Nanobody substitutions against a DUF2200 domain-containing protein

The target was a DUF2200 domain-containing protein, or possibly one domain of it: MNKATNHNERIRTMTFASVYPHYVAKIEKKGRTKAELHQVITWLTGYDEADILRHIRENSTFETFFAEATLNPNASLITGVICGYRVEEIEDPLTQQVRYLDKLVDELAKGRKMEKILRAS

The starting binder was a nanobody (VHH): QVQLVESGGGLVQAGGSLRLSCAASGFDVSEHDMAWFRRAPGKEREFVAAISSIYGLLFYTDSVKGRFTISRDHAKNTVSLQMNSLRPEDTAVYYCATDTDDLEDYYWGQGTRVTVSA

Here is the predicted structure of the unmutated complex.
Amino acid sequence: MNKATNHNERIRTMTFASVYPHYVAKIEKKGRTKAELHQVITWLTGYDEADILRHIRENSTFETFFAEATLNPNASLITGVICGYRVEEIEDPLTQQVRYLDKLVDELAKGRKMEKILRAS
Amino acid sequence: QVQLVESGGGLVQAGGSLRLSCAASGFDVSEHDMAWFRRAPGKEREFVAAISSIYGLLFYTDSVKGRFTISRDHAKNTVSLQMNSLRPEDTAVYYCATDTDDLEDYYWGQGTRVTVSA
């Protein structure tokens, strides 16, 4: 039902570094911290601080970013609306992974408690 | 209090254009995802277009890509949908939508009717 073909092609060429400052700006405007943002990224991807900084420095595409990640097995518990789609209904795996991250950042910006953001089984 | 008011709908012949507008109040359009959905008679509602709050990217359903353009005006706190090369199958009630602070669903406006005649 959600058709993301144009989005899929665009996402494959986007870089994490190009998006990262927007994530920081969005959550800091709402009183959250870069440390909390990194906590969310770490939960989703398994990346530590050095990994996050490396992908920024190397200007990794989202394709590379998620290909090297160890996606949290509870990522599939991420549901709801983001960017006009329901995350759980997205068919393209890379697009869904990027939208998982977008959804968690949006929840952080909207003041959701960290324990609710970081899904537990 | 969140309010979304759509305008600009009407009757137009196939091949024509319309520009829909969504006036938002109670929140900043730059801080929320903004989207247009539509519901044709006898059909399920469907996604049309969106603009991301995080990095401002534009998203379109395939059937409208190249014909419709979503935009926002931060100074007027509005979102618009420019619809060109309209077809009879674009006939629907068009709804402006924004994500909610509860993170589960959209607030929708009351809708504006678009009828495209053959």

The site combined a loop and strand, target Thr79 to Arg86, with helices bearing His7, Arg10, Tyr23, Lys26, Asp102 and Lys110. Numbering ran sequentially along each chain, following no antibody scheme. All structures and outcomes, however plausible, were computed rather than measured. Each design was built on and compared with the best so far, called the parent.

1. D105S, in CDR3, was predicted to be neutral, and the parent was kept. The aspartate had formed a salt bridge with target Arg86, whereas serine only grazed target Val81. The bridge therefore seemed to contribute little.

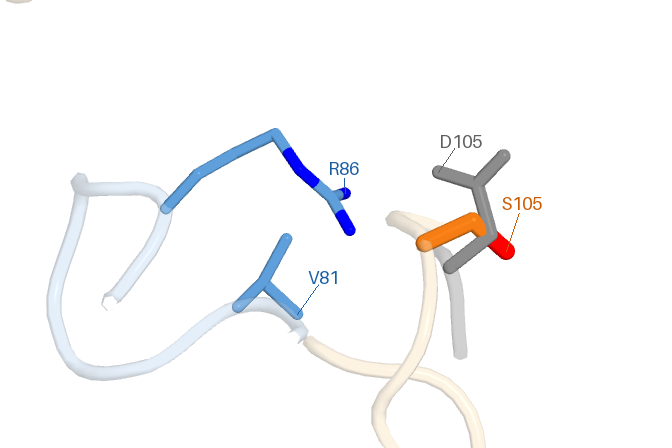
D105S near target Val81 and Arg86, with the old side chain gray, the new one orange and target residues blue. Each close-up shows one of several predicted models, with close polar atoms joined by dashes; the text counts only contacts that most of the models share.

2. I54V, in CDR2, weakened the modelled interaction and was dropped. Isoleucine had rested against target Tyr23, Lys26 and Asp102, but valine, one carbon smaller, kept only Tyr23. Binder Ser53 also lost its hydrogen bond to target Lys26, and binder Asp105 its salt bridge. Valine was probably too short to fill the space between the helices.

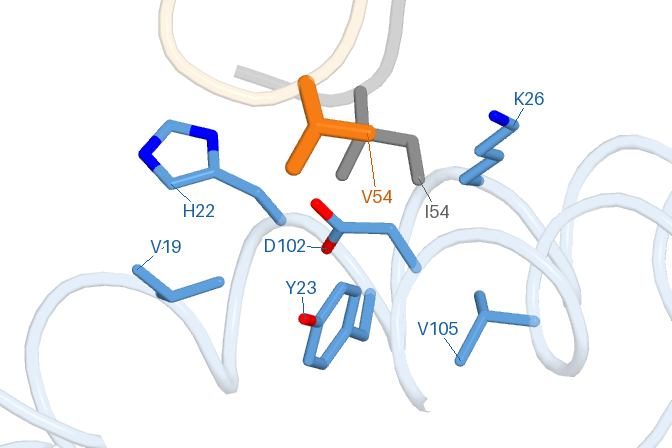
I54V among target Val19, His22, Tyr23, Lys26, Asp102 and Val105.

3. The design with Y55E, L58Y and D102Y ranked lower and was discarded. Binder Tyr55 had lain against target Met14 and Val19 and hydrogen-bonded to target Asp102, while the other two positions had made little contact. Glutamate beside that aspartate might have been repelled, but the new complex could not be modelled reliably and no substitution was isolated.

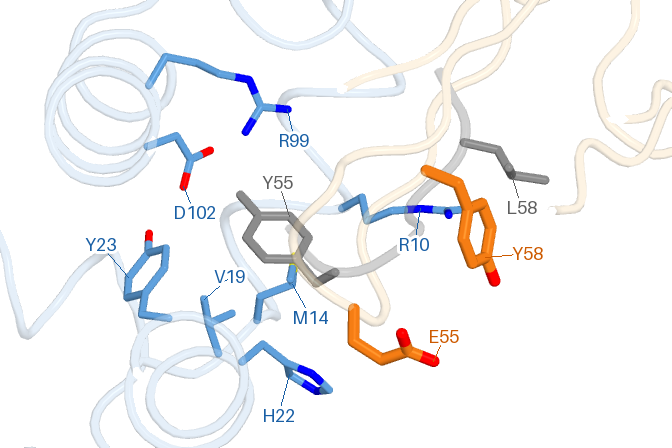
Y55E and L58Y with target Arg10, Met14, Val19 and Asp102.

4. Y55R, F59M and L103S together left the ranking about level and were not kept. Binder Arg55 preserved contact with target Met14 and Val19 and formed a salt bridge with target Asp102, but approached the like-charged target Arg99. Binder Met59 added contact with target Cys83 and Tyr85, and binder Ser103 traded leucine's packing for hydrogen bonds to target Val81, Asp106 and Lys110. Gains and losses may have cancelled.

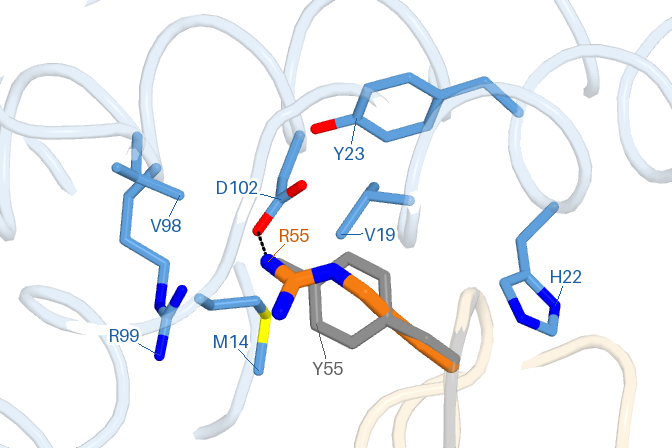
Y55R beside target Met14, Val19, Arg99 and Asp102.

5. With I54L, D101S and E104H, the modelled interaction was essentially unchanged, so the parent stayed. Leucine lost target Tyr23 but, unlike valine, still reached target Lys26 and Asp102, suggesting that size mattered here. Binder Asp101 had made little contact, and the hydrogen bond from binder position 104 to target Arg86 survived, being made by the backbone.

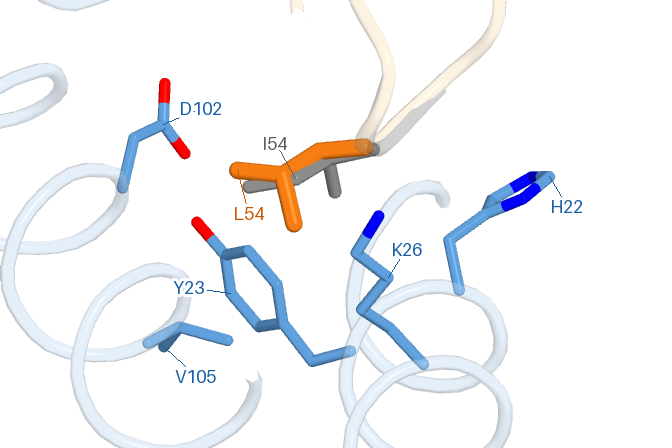
I54L among target His22, Tyr23, Lys26, Asp102 and Val105.

6. L57G with Y106F strengthened the modelled interaction, and this design became the parent. Phenylalanine stayed against target Val81 and Gly84, giving up tyrosine's hydrogen bond to the Gly84 backbone. Binder position 57 only brushed target Arg10, before and after. Elsewhere, binder Ala50, Ile54 and Asp62 gained contacts with target Cys83, His22 and Asn6, respectively. CDR2 may have settled more closely, though neither substitution could be credited alone.

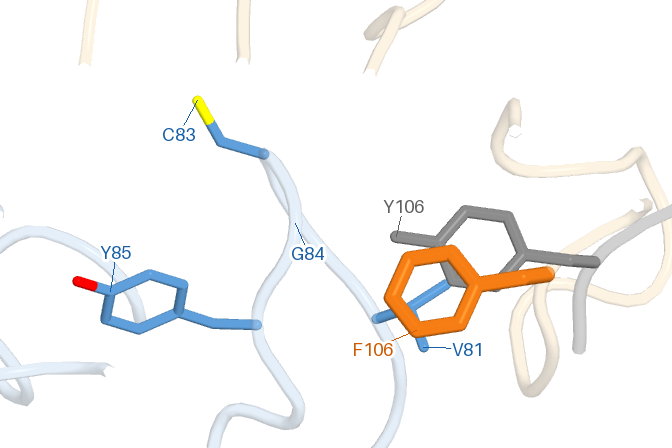
Y106F beside target Val81, Cys83, Gly84 and Tyr85.

7. E31D, in CDR1, was predicted to be beneficial and was carried forward. Aspartate kept the salt bridges to target Lys29 and Lys30 and the backbone hydrogen bond to target Lys26, and now also nestled against Lys30. The shorter acid perhaps fitted this basic patch more snugly. Farther away, binder His32 met target Lys110 and the binder Asp102 backbone bonded to target Arg112, while binder Asp62 lost its recent hydrogen bond.

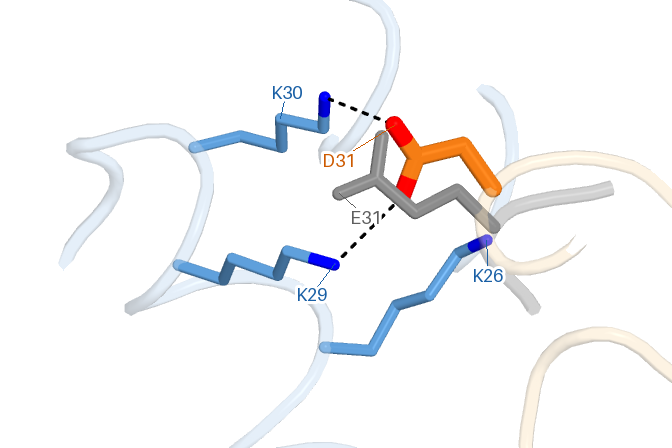
E31D with target Lys26, Lys29 and Lys30.

8. S30G with D105G ranked lower, and neither was retained. Binder position 30 had no stable contact in either form. Binder Gly105 gave up the salt bridge to target Arg86, and neighbouring Glu104 lost its links to target Thr79 and Arg112. Since design 1 had tolerated losing the Arg86 bridge, added flexibility from either glycine was a plausible cause.

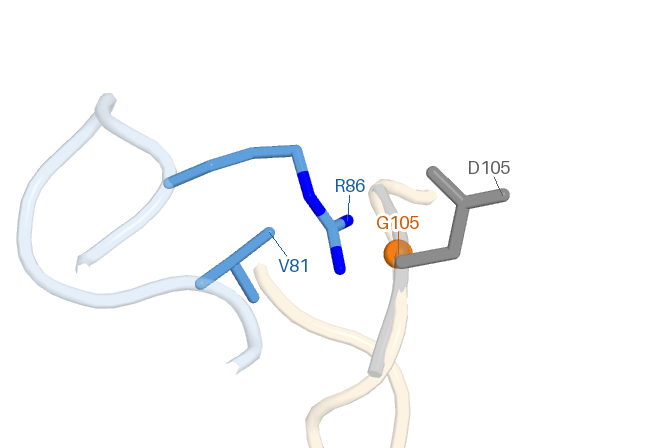
D105G near target Val81 and Arg86.

9. F59Q, in CDR2, made the modelled interaction much weaker and was rejected. The phenyl ring had been seated among target His7, Arg10, Cys83 and Arg99, whereas glutamine touched only target Cys83 and Tyr85. Binder Phe37 also lost target Gly84. As a lone substitution, this was good evidence that the pocket favored a large nonpolar ring over a flexible amide.

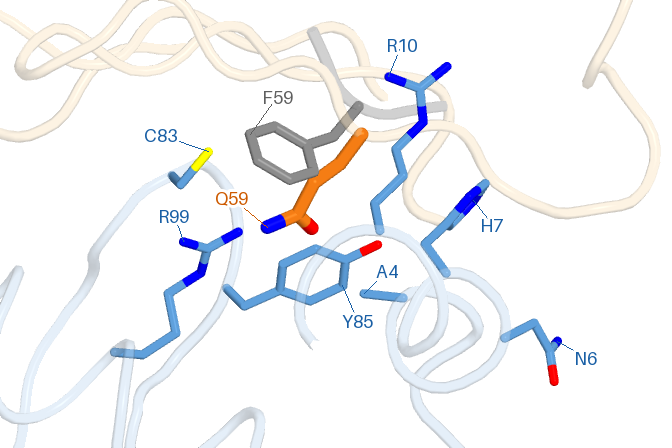
F59Q among target His7, Arg10, Cys83, Tyr85 and Arg99.

10. The combination of S30D, S52N, D99E and L103G ranked higher and became the parent. Binder Glu99 kept the salt bridge to target Lys110 and, being longer, also reached target Val81. Binder Gly103 shed leucine's contacts with target Glu107 and Lys110 but made a backbone-to-backbone hydrogen bond with Val81. Binder Asp30 and Asn52 made only glancing contacts. A closer fit of CDR3 to the target loop might explain the gain, although the four effects were not separated.

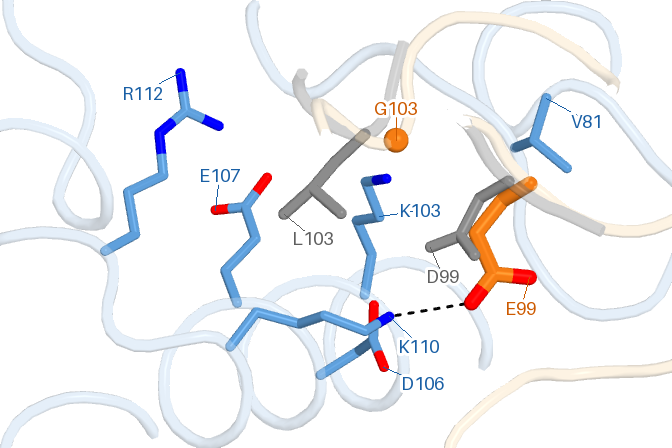
L103G and D99E with target Val81, Lys103, Asp106, Glu107 and Lys110.

11. S53D with Y55K was predicted to be strongly deleterious and was dropped. In the parent, binder Ser53 hydrogen-bonded to target Lys26, while binder Tyr55 covered target Met14, Val19 and His22 and bonded to target Arg99 and Asp102. No dependable binding arrangement emerged for the variant. Arginine at 55 had been tolerated in design 4, so losing the ring was not clearly the whole cause.

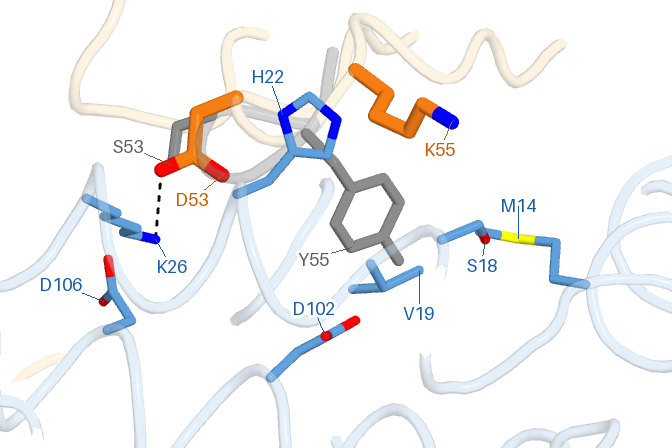
Y55K and S53D with target Met14, Val19, His22, Lys26, Asp102 and Asp106.

12. After H32R, L58P and F106L, the modelled interaction got stronger, and all three were kept. The backbones of binder Gly57 and Pro58 now hydrogen-bonded to target Arg10, possibly because proline held CDR2 in a suitable shape. Binder Leu106 retained the contacts with target Val81 and Gly84, and binder Arg32 had no persistent partner. Binder Tyr55 gained target Tyr23, while binder Ile54 lost target Asp102. Each substitution's share remained unknown.

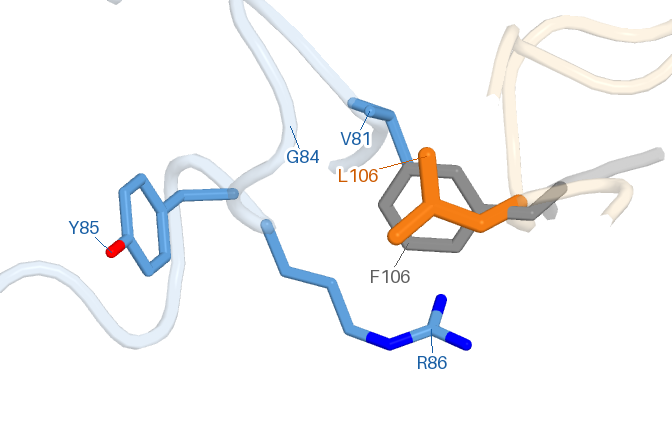
F106L beside target Val81, Gly84, Tyr85 and Arg86.

13. D105G alone ranked about the same as the parent and was not adopted. Its salt bridge to target Arg86 disappeared, but binder Glu104 formed one instead, perhaps compensating. This cast suspicion on S30G in design 8, although the parent had changed since then.

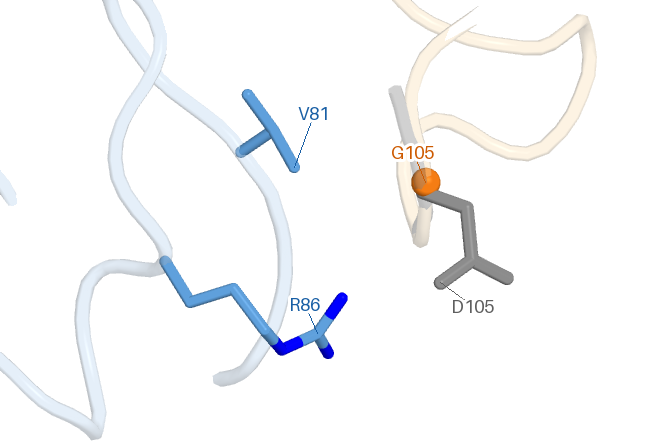
D105G alongside target Val81 and Arg86.

14. D33I, F59Y and D105W together ranked far lower and were discarded. Binder Asp33 had hydrogen-bonded to the backbone of target Cys83, which isoleucine's side chain could not do. Binder Phe59 had by now also engaged target Ile11 and Met14, where an added hydroxyl might fit poorly, and tryptophan replaced the acid facing target Arg86. The variant could not be placed with confidence, so these explanations stayed tentative.

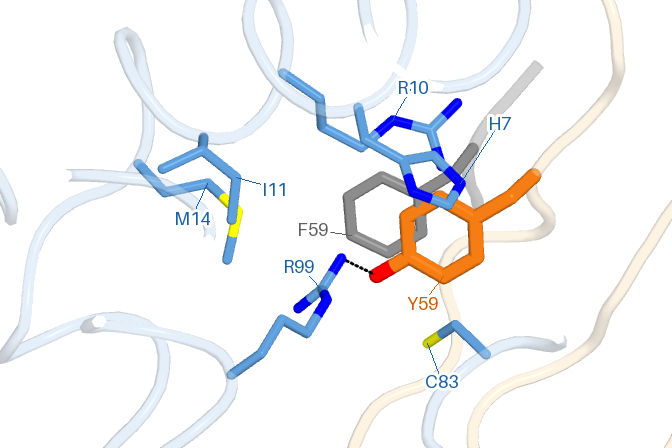
F59Y among target His7, Arg10, Ile11, Met14, Cys83 and Arg99.

15. D30S, N52S, F59M and L106R greatly weakened the modelled interaction, and the parent stood. Methionine held target His7 and Cys83 but lost Arg10, Ile11, Met14 and Arg99. Binder Ser52 scarcely reached target Cys83, and binder position 30 switched its hydrogen bond from target Lys26 to Lys29. Binder Arg106 kept target Val81 and bonded to the Gly84 backbone. The emptier pocket was a likely contributor, but F59M had been part of neutral design 4, when the ring had fewer contacts to lose.

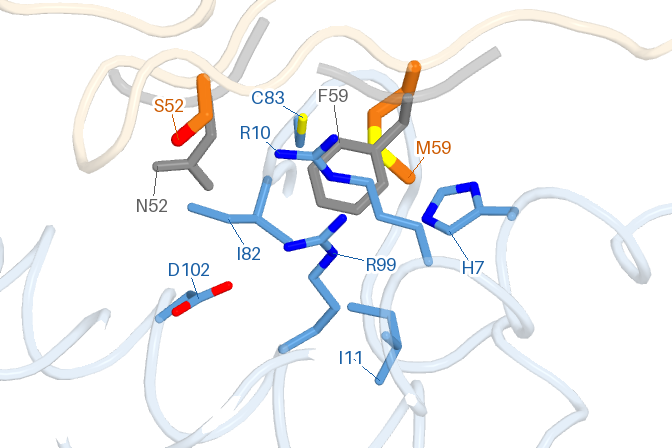
F59M and N52S with target His7, Arg10, Ile11, Cys83 and Arg99.

16. D33T, D102S and L106R were jointly predicted to be highly deleterious and were set aside. Binder Asp33 had gripped target Cys83, binder Leu106 had covered target Val81 and Gly84, and binder Asp102 had made no lasting contact. The new model was too uncertain to interpret. Position 33 had also changed in design 14, and L106R had appeared in design 15, leaving both suspect.

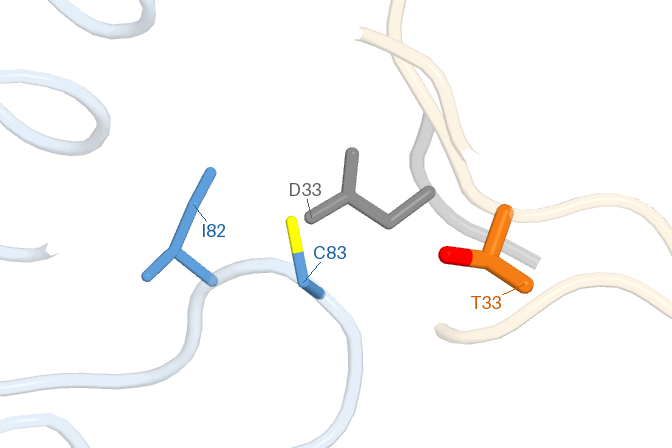
D33T beside target Ile82 and Cys83.

17. S53R with G57L ranked far below the parent and was not kept. Binder Arg53 retained the backbone bond to target Lys26 and added a salt bridge to target Asp106 and a hydrogen bond to target Val81, but lay near the positive target Lys110. Binder Leu57 touched target Arg10 and Met14 but lost glycine's backbone bond to Arg10, and binder Glu99 lost its bridge to target Lys103. Repulsion or backbone strain may have outweighed the additions, though the contacts alone did not explain so large a drop.

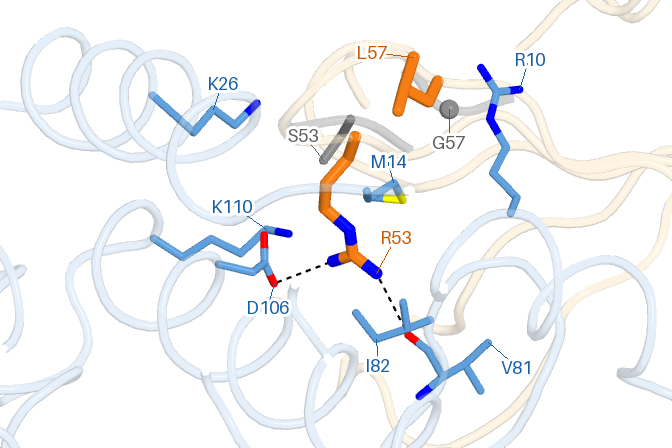
S53R and G57L with target Arg10, Met14, Lys26, Val81, Asp106 and Lys110.

Design 12 was the best overall, ranking far higher than the start, with a confidently predicted interface. It carried S30D, E31D, H32R, S52N, L57G, L58P, D99E, L103G and Y106L.

Its sequence was: QVQLVESGGGLVQAGGSLRLSCAASGFDVDDRDMAWFRRAPGKEREFVAAINSIYGGPFYTDSVKGRFTISRDHAKNTVSLQMNSLRPEDTAVYYCATETDDGEDLYWGQGTRVTVSA

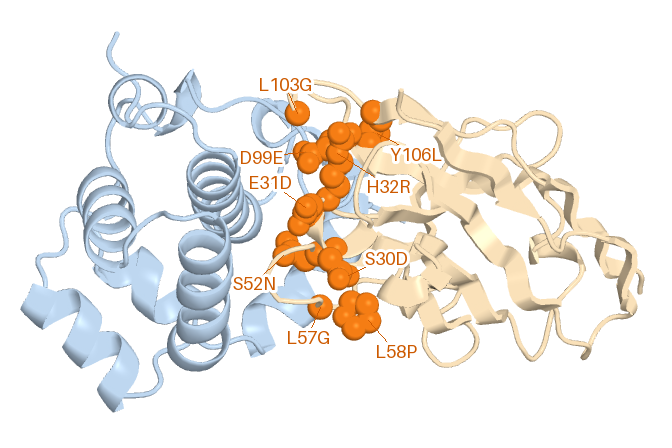
The final complex, with the target pale blue, the binder pale orange and side chains differing from the start as orange spheres.

Against this target, the predictions favored a nonpolar core in CDR2. The clearest preferences were binder Phe59, in the pocket lined by target His7, Arg10, Ile11, Met14, Cys83 and Arg99, and an isoleucine-sized side chain at binder position 54, near target Tyr23 and Lys26. Binder Tyr55 combined packing with hydrogen bonds to target Arg99 and Asp102, although arginine was tolerated in one combination. In CDR1, a short acid at binder position 31 suited the lysine patch around target Lys30.

On the less direct evidence of combined substitutions, the predictions also favored binder Gly57 and Pro58 presenting backbone to target Arg10. Along target Val81 to Gly84, they favored binder Asp33, Glu99, Gly103 and a nonpolar residue at 106. The salt bridge from binder Asp105 appeared dispensable. The binder changes to avoid were shortening Ile54 and replacing Phe59 with a polar side chain, followed, less certainly, by removing Asp33, adding charge at 53, and placing glutamate or lysine at 55 or arginine at 106.